# Design review: a minibinder against a polymerase beta nucleotidyltransferase domain

The target was a bacterial polymerase beta nucleotidyltransferase domain-containing protein.

Target sequence: MIKIPTDLIAKTVTPALEAREEIAGAYLFGSALELCRPDSDIDIGLVIDPLYGPPEEYYERIANSIANRLSRLNGHPFDVVPLNIMNSIFAFKVIRNGRLIYNVRPLIVSDFIEKISRQYAENYPRYREALKIIVGV

Starting binder: MKSKEERKEELKKILIEAIQVFIEEGNEEAWEELLKEIRKVVKDAGLSRIDKIEAIVDVKKKLSNLKVKAKQIKDFLSELKELLKKQ

Predicted structure:
């Protein structure tokens, strides 16, 4: 188990993130927040500017573009995902438990957080009930 | 009438359907339909905690090749395992 310094992760990814002006912010999440295995992924969640009506393929293309610009950091591969198209339960956990390591358009990032928080509140009761019923078998 | 193996397969099928609704963030109607189906399957409440965990592991293995969605799938299944541990 090793600790990858969060500031080293941020420094490593920032040039790649800056190459795309569409990227408003990025979260570090997953195992790299804490002690992790030497081969664990470094998980990066992007907050992409949601330009009016962009298709899901747009977000995926941007995330793939960032991933392709990143080499392994001390043997750890990067895994880059667009938070914009993740479900609200997962995205809320990233926002709540993760670290905001890039934030060049704070208003877009704050609007995203508000949207995800509202969607989470809306979706969580149904999600929770489904889990409880499945476990109750 | 139903064997343990048949009941586990029904649970796995329901888990896959639930994961789909979770990932796609299904609307209220999609969730209502899913919950009806879960309740039908759950009437076979004879599965042990270990049998349920095995079903979860099997579904995770089957879906492991869905790279873009893998983190959401893992999150969903991990939360189920945590709830089962607390029974």
């Amino acid at each position: 188990m090793i600790k990858i310094p969060t500031d080293l992760i941020a420094k490593t990814v920032t040039p790649a993130l800056e190459a795309r002006e569409e990227i408003a912010g990025a979260y570090l999440f997953g195992s790299a927040l804490e002690l992790c295995r030497p081969d664990s992924d470094i998980d990066i969640g992007l907050v992409i500017d949601p330009l009016y009506g962009p298709p899901e393929e747009y977000y995926e293309r941007i995330a793939n573009s960032i991933a392709n610009r990143l080499s392994r950091l001390n043997g750890h591969p990067f895994d880059v995902v667009p938070l914009n198209i993740m479900n609200s339960i997962f995205a809320f956990k990233v926002i709540r438990n993760g670290r905001l390591i890039y934030n060049v358009r704070p208003l877009i990032v704050s609007d995203f957080i508000e949207k995800i928080s509202r969607q989470y509140a809306e979706n969580y009761p149904r999600y929770r009930e489904a889990l409880k019923i499945i476990v109750g078998v | 009438m139903k064997s343990k193996e048949e009941r586990k397969e029904e649970l796995k099928k329901i888990l896959i359907e639930a994961i789909q609704v979770f990932i796609e963030e299904g609307n209220e109607e999609a969730w209502e339909e899913l919950l009806k189906e879960i309740r039908k399957v759950v009437k076979d409440a004879g599965l042990s905690r270990i049998d349920k965990i095995e079903a979860i592991v099997d579904v995770k293995k089957k879906l492991s090749n869905l790279k873009v969605k893998a983190k959401q799938i893992k999150d969903f299944l991990s939360e189920l395992k945590e709830l089962l541990k607390k029974q």

Nothing was measured in the lab: every structure and outcome here was a computational prediction.

## 1. F22Y/E25H/K71H

Under F22Y/E25H/K71H, interaction with the target was predicted to be favoured, and this variant became the template for further mutations. H71 stayed against target F29 and F90 but traded lysine's salt bridges to target D41, D43 and D79 for a hydrogen bond to D79. A polar ring may suit this partly aromatic, partly acidic patch. Y22 kept phenylalanine's contacts, while H25 bonded to the backbone of target M86 in place of S88 and N123. No single mutation could be credited.

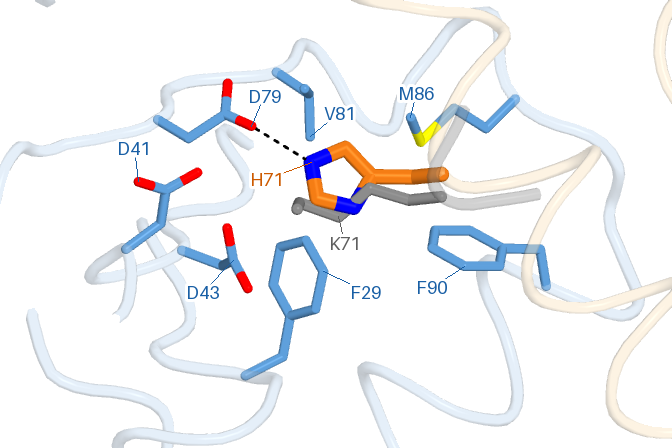
K71H, with the old side chain in gray, the new one in orange and target residues including F29, D43, D79 and F90 in blue. The close-ups each come from a single predicted structure, whose polar contacts are dashed; the text goes by what most predictions agree on, which may be fewer bonds.

## 2. H25Q/G26Y

Once H25Q/G26Y was introduced, predicted binding became weaker. Q25 lost histidine's hold on target M86 and N87, while Y26 settled against target N123. The added packing apparently did not compensate, and removing glycine may also have strained the binder's loop.

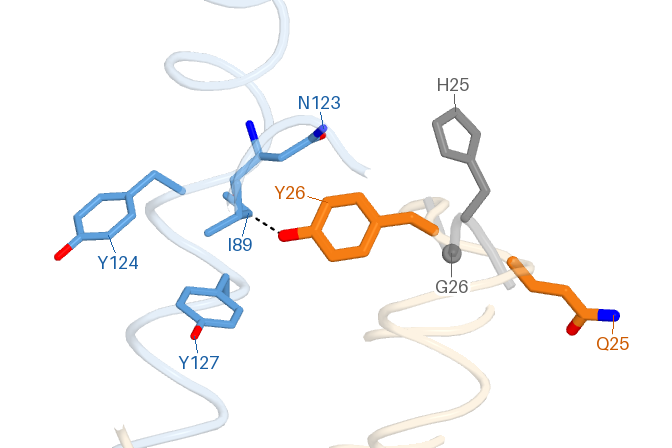
H25Q/G26Y near target I89, N123 and Y127, with the old binder overlaid on the new pose.

## 3. Y22N/E79Y

The computed affinity of Y22N/E79Y was far lower than the template's. The variant could not be placed reliably. In the template, Y22 lay against target N87, I89 and Y127, and binder E79 formed a salt bridge with target K93, so losing either the ring or the charge could have been responsible.

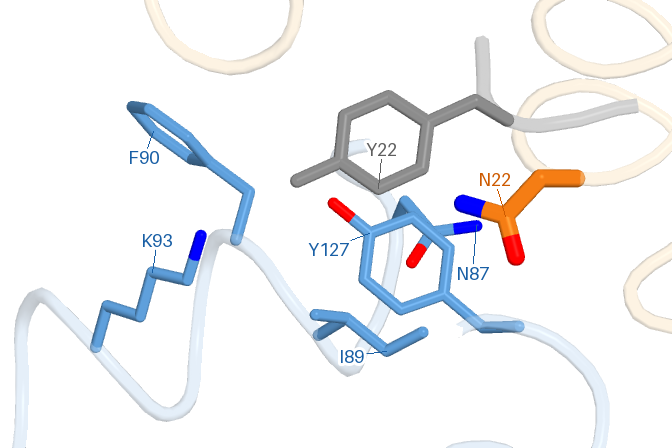
Y22N overlaid on the earlier pose, near target N87, I89 and Y127.

## 4. Q72L/E79Y

Q72L/E79Y was predicted to make a much poorer binder than the template. No dependable pose emerged. Leucine could not have repeated Q72's hydrogen bond to the backbone of target N87, and tyrosine again removed a charged partner of target K93.

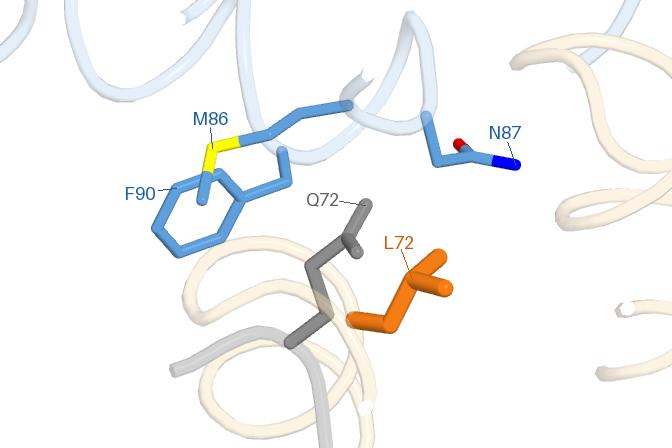
Q72L overlaid on the earlier pose, beside target M86, N87 and F90.

## 5. Y22F/L84V

Following Y22F/L84V, the binder was expected to bind less tightly. F22 kept its packing, but its backbone no longer bonded to target N87, and V84 still touched target V135. Elsewhere, binder E32 and L35 lost target R126, and binder I14 lost target I134. These conservative changes may have shifted how the helices sat.

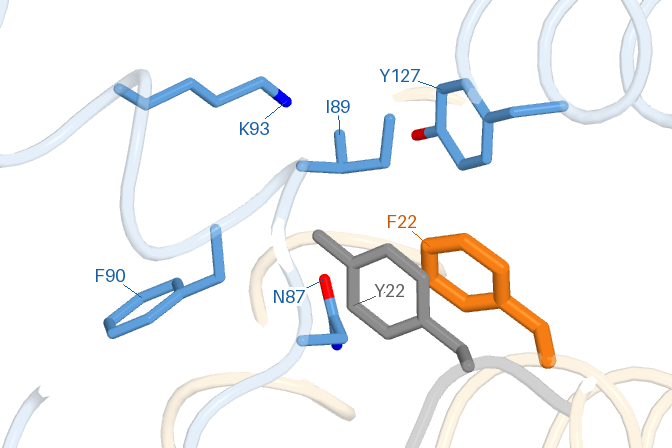
Y22F beside target N87, I89 and Y127.

## 6. L15Y/R39H/Q72Y

Under L15Y/R39H/Q72Y, the modelled interaction was disfavoured. Both tyrosines preserved their predecessors' contacts, but H39 gave up a salt bridge to target E129 and packing against I133. Losing the long, positive arginine was a plausible cause, though it was never tested alone.

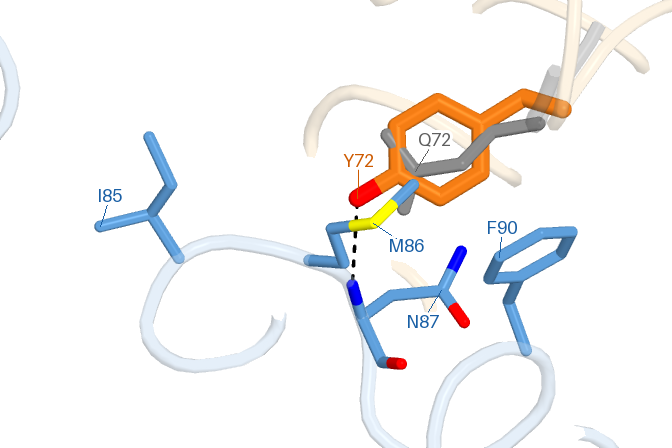
Q72Y beside target M86, N87 and F90.

## 7. L35A/K67E/E79M

With L35A/K67E/E79M in place, the design became a far weaker binder in the prediction. Its position on the target was uncertain. Alanine removed most of a side chain that had rested on target R126, E129 and A130, and methionine offered no charge to target K93. Binder K67 had made no lasting contact.

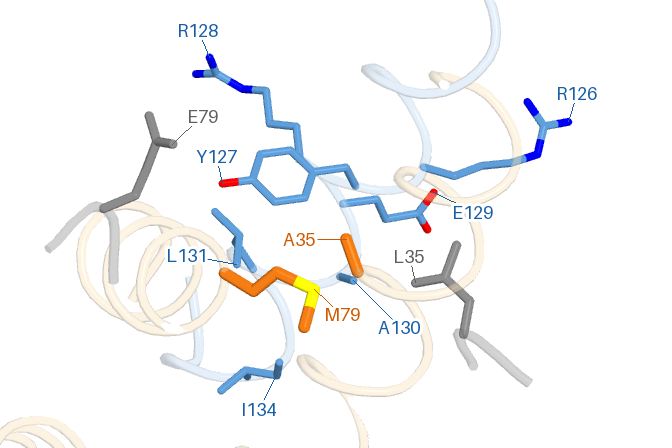
L35A/E79M overlaid on the earlier pose, near target R126, Y127, A130 and L131.

## 8. Y22T/N27H

The predicted affinity of Y22T/N27H fell far below the template's. There was no trustworthy pose to inspect. Binder N27 had only grazed target N123, so the likelier cost was losing the ring that covered target I89 and Y127, as in step 3.

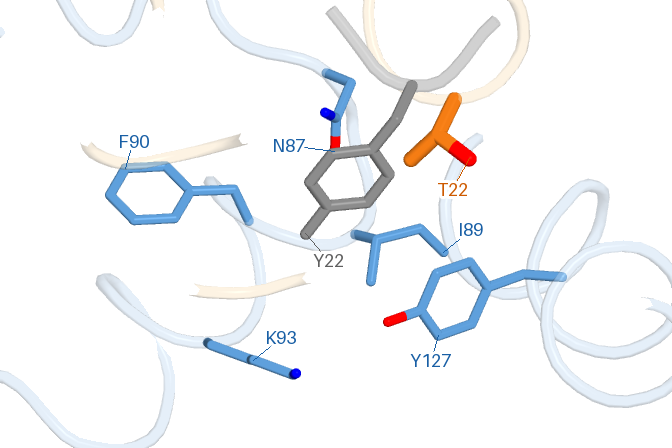
Y22T near target N87, I89 and Y127.

## 9. D75E/F76L/L84V

D75E/F76L/L84V was modelled as a poorer binder than the template. E75 still paired with target K93, L76 still met target Y127 and L131, and V84 still reached target V135, so the contacts did not explain the decline. The smaller hydrophobic side chains may have fitted less snugly, and L84V had also featured in step 5.

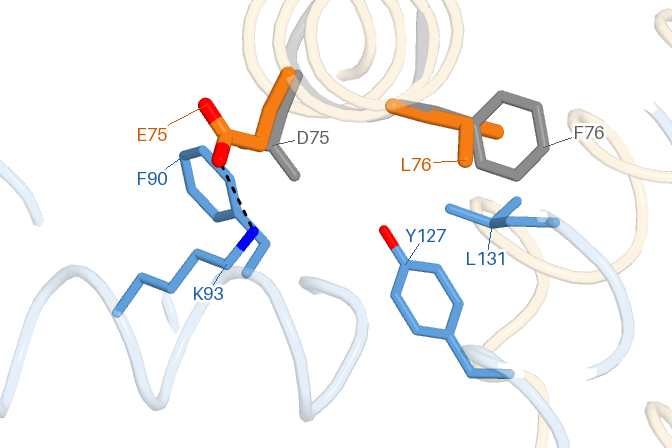
D75E/F76L beside target F90, K93, Y127 and L131.

## 10. L11I/L35Y/E79F

Following L11I/L35Y/E79F, the binder was expected to hold the target far less tightly. No binding arrangement was clear. Tyrosine may have been too bulky for L35's place against target A130, whereas binder L11 had been peripheral. As in steps 3, 4 and 7, replacing binder E79 accompanied a large loss, always alongside other mutations.

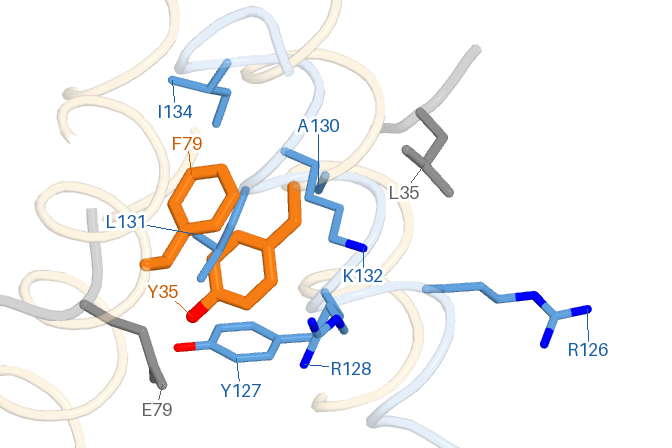
L35Y/E79F overlaid on the earlier pose, near target R126, Y127, A130 and L131.

## 11. V21L/L35Y/K43F

Under V21L/L35Y/K43F, interaction was predicted to be strongly disfavoured. The pose was unreliable, but of the replaced binder residues only L35 had steadily touched the target. Together with steps 7 and 10, this suggested that the position preferred a medium-sized aliphatic side chain.

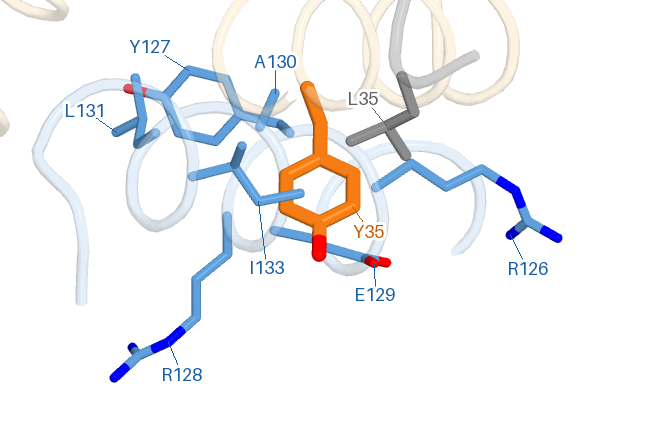
L35Y overlaid on the earlier pose, near target R126, E129, A130 and I133.

## 12. H71E/Q72E

Once H71E/Q72E was introduced, computed binding became much weaker. The complex could not be modelled with confidence. Two new negative charges, one where histidine had faced target D43 and D79, probably repelled that acidic patch.

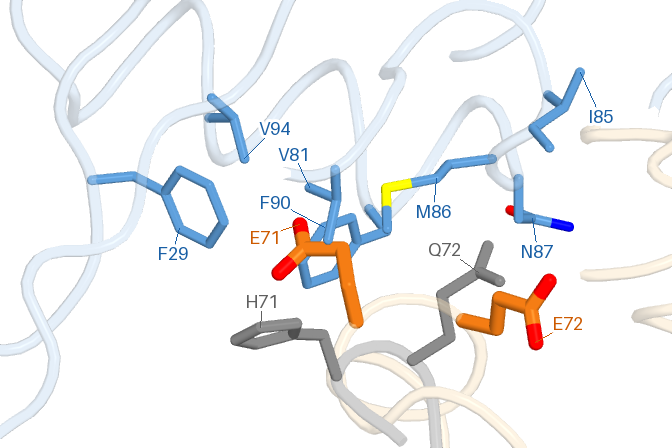
H71E/Q72E overlaid on the earlier pose, near target F29, M86, N87 and F90.

## 13. Q72K/F76G

The modelled affinity of Q72K/F76G was far lower than the template's. No convincing pose was found. Glycine removed the ring lying against target Y127 and L131 and may have loosened the binder's fourth helix. Lysine would also have put a charge beside the hydrophobic target residues M86 and F90.

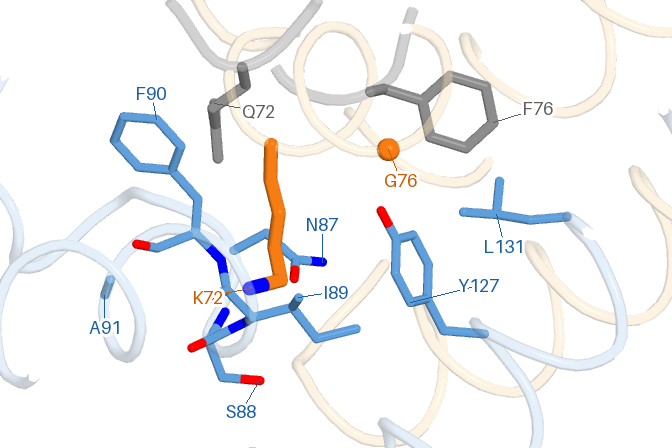
Q72K/F76G overlaid on the earlier pose, near target N87, F90, Y127 and L131.

## 14. W31Y/K43N

W31Y/K43N was predicted to give a far poorer binder. Its placement was unresolved. W31 had spanned target R126, Y127 and A130, while binder K43 had no stable partner on the target, suggesting that tyrosine could not replace tryptophan's broader surface.

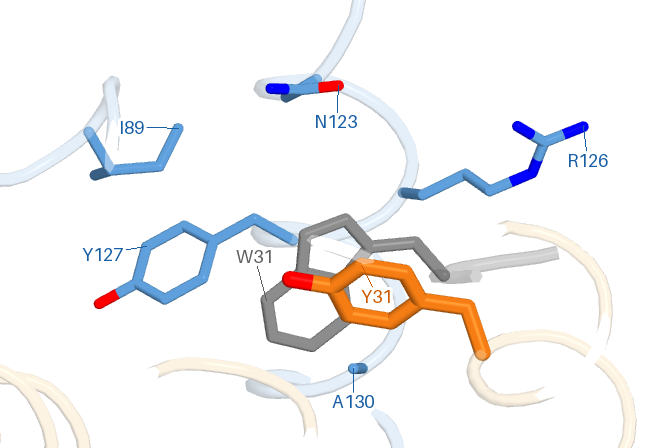
W31Y beside target R126, Y127 and A130.

## 15. V68E/A70R

Following V68E/A70R, the binder was expected to bind far more tightly, and it became the new template. R70 formed a salt bridge with target D79, which alanine had not engaged, while E68 made no persistent target contact. Binder K52 also gained a hydrogen bond to the backbone of target V137. Returning positive charge to the acidic patch while keeping H71 was the likeliest explanation, although the two mutations were not separated.

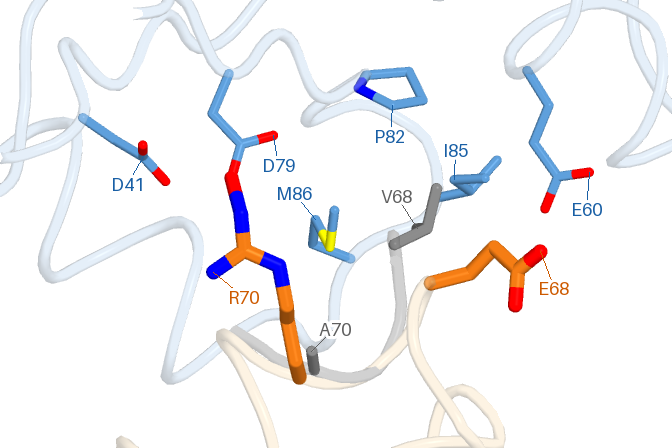
V68E/A70R near target D41, E60 and D79.

## 16. L11F/V21F/L83Y

Under L11F/V21F/L83Y, the predicted interaction was strongly disfavoured relative to the new template. Y83 kept leucine's packing and added a hydrogen bond to target R128, F11 met target I134 instead of V137, and F21 found no steady partner. Binder I14, E28 and W31 lost contacts with target I134, N123 and Y127, respectively. The added bulk may have disturbed the wider fit.

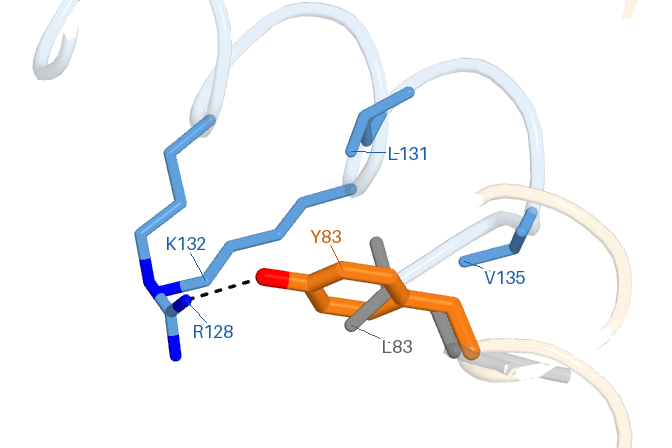
L83Y beside target R128, L131, K132 and V135.

## 17. Y22F/L83E

With Y22F/L83E introduced, the design became a weaker binder in the model. F22 retained all of tyrosine's contacts, and E83 gained a salt bridge to target R128, leaving the cause unclear. Possible costs were a carboxylate against target L131 and V135, and binder K86 coming close to the like-charged target R128.

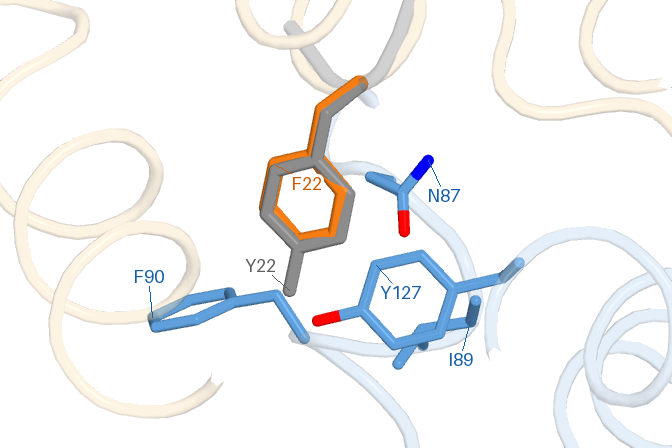
Y22F beside target N87, I89, F90 and Y127.

## 18. E28Y/I38Y/L83E

The computed affinity of E28Y/I38Y/L83E was lower than the template's. Y28 lost glutamate's salt bridge to target R126 and its backbone hydrogen bond to target N123, and binder W31 and L35 also lost R126. Y38 bonded to the backbone of target I134, and E83 again paired with target R128. These gains may have been outweighed by the losses around R126 or by the charge replacing L83.

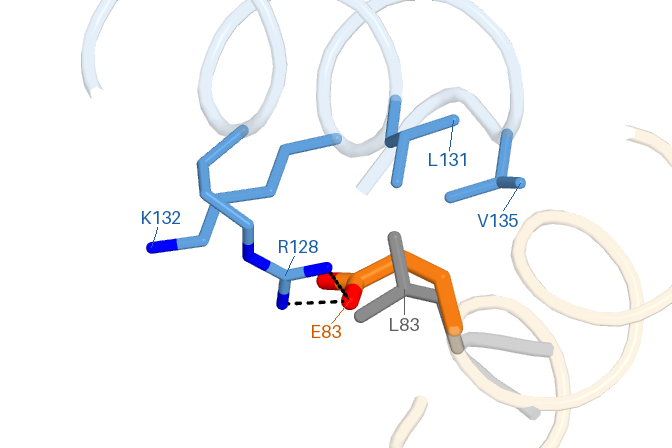
L83E beside target R128, L131, K132 and V135.

## The best design and what the predictions favoured

The best design came from step 15. It carried F22Y/E25H/V68E/A70R/K71H and was predicted to bind far better than the starting binder.

Final binder: MKSKEERKEELKKILIEAIQVYIEHGNEEAWEELLKEIRKVVKDAGLSRIDKIEAIVDVKKKLSNLKEKRHQIKDFLSELKELLKKQ

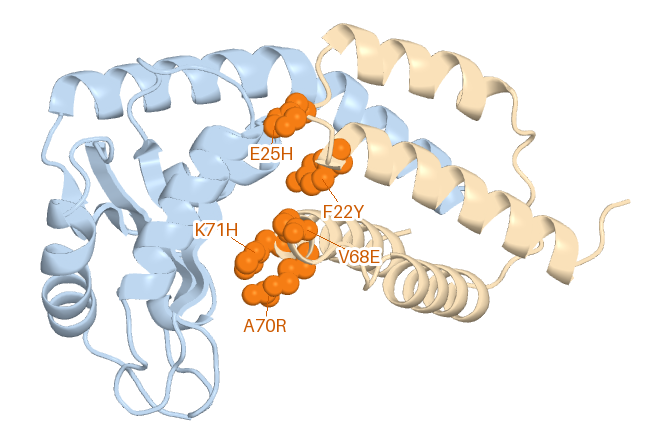
The final complex, with the target in pale blue, the binder in pale orange and side chains that differ from the start as orange spheres.

The predictions favoured a hydrophobic binder face along the target helix from Y127 to V135: broad aromatics at W31 and F76, and leucines at 35, 83 and 84, with L15, I38 and L80 completing the surface. Beside target N87 and I89, they favoured an aromatic at binder position 22, preferably tyrosine, with H25 and Q72 bonding to nearby target backbone.

Around that face, they favoured complementary polar groups. Binder R70 and H71 served the acidic patch at target D43 and D79, and binder D75 and E79 paired with target K93. Binder E28 and E32 met target R126, and binder R39 met target E129.

Variants fared worse when they removed the acid at binder position 79, put acids at 71 and 72, shrank the rings at 22, 31 or 76, resized L35 or replaced L83, even where new polar contacts appeared. Because every step combined mutations, these preferences for individual positions remained inferences.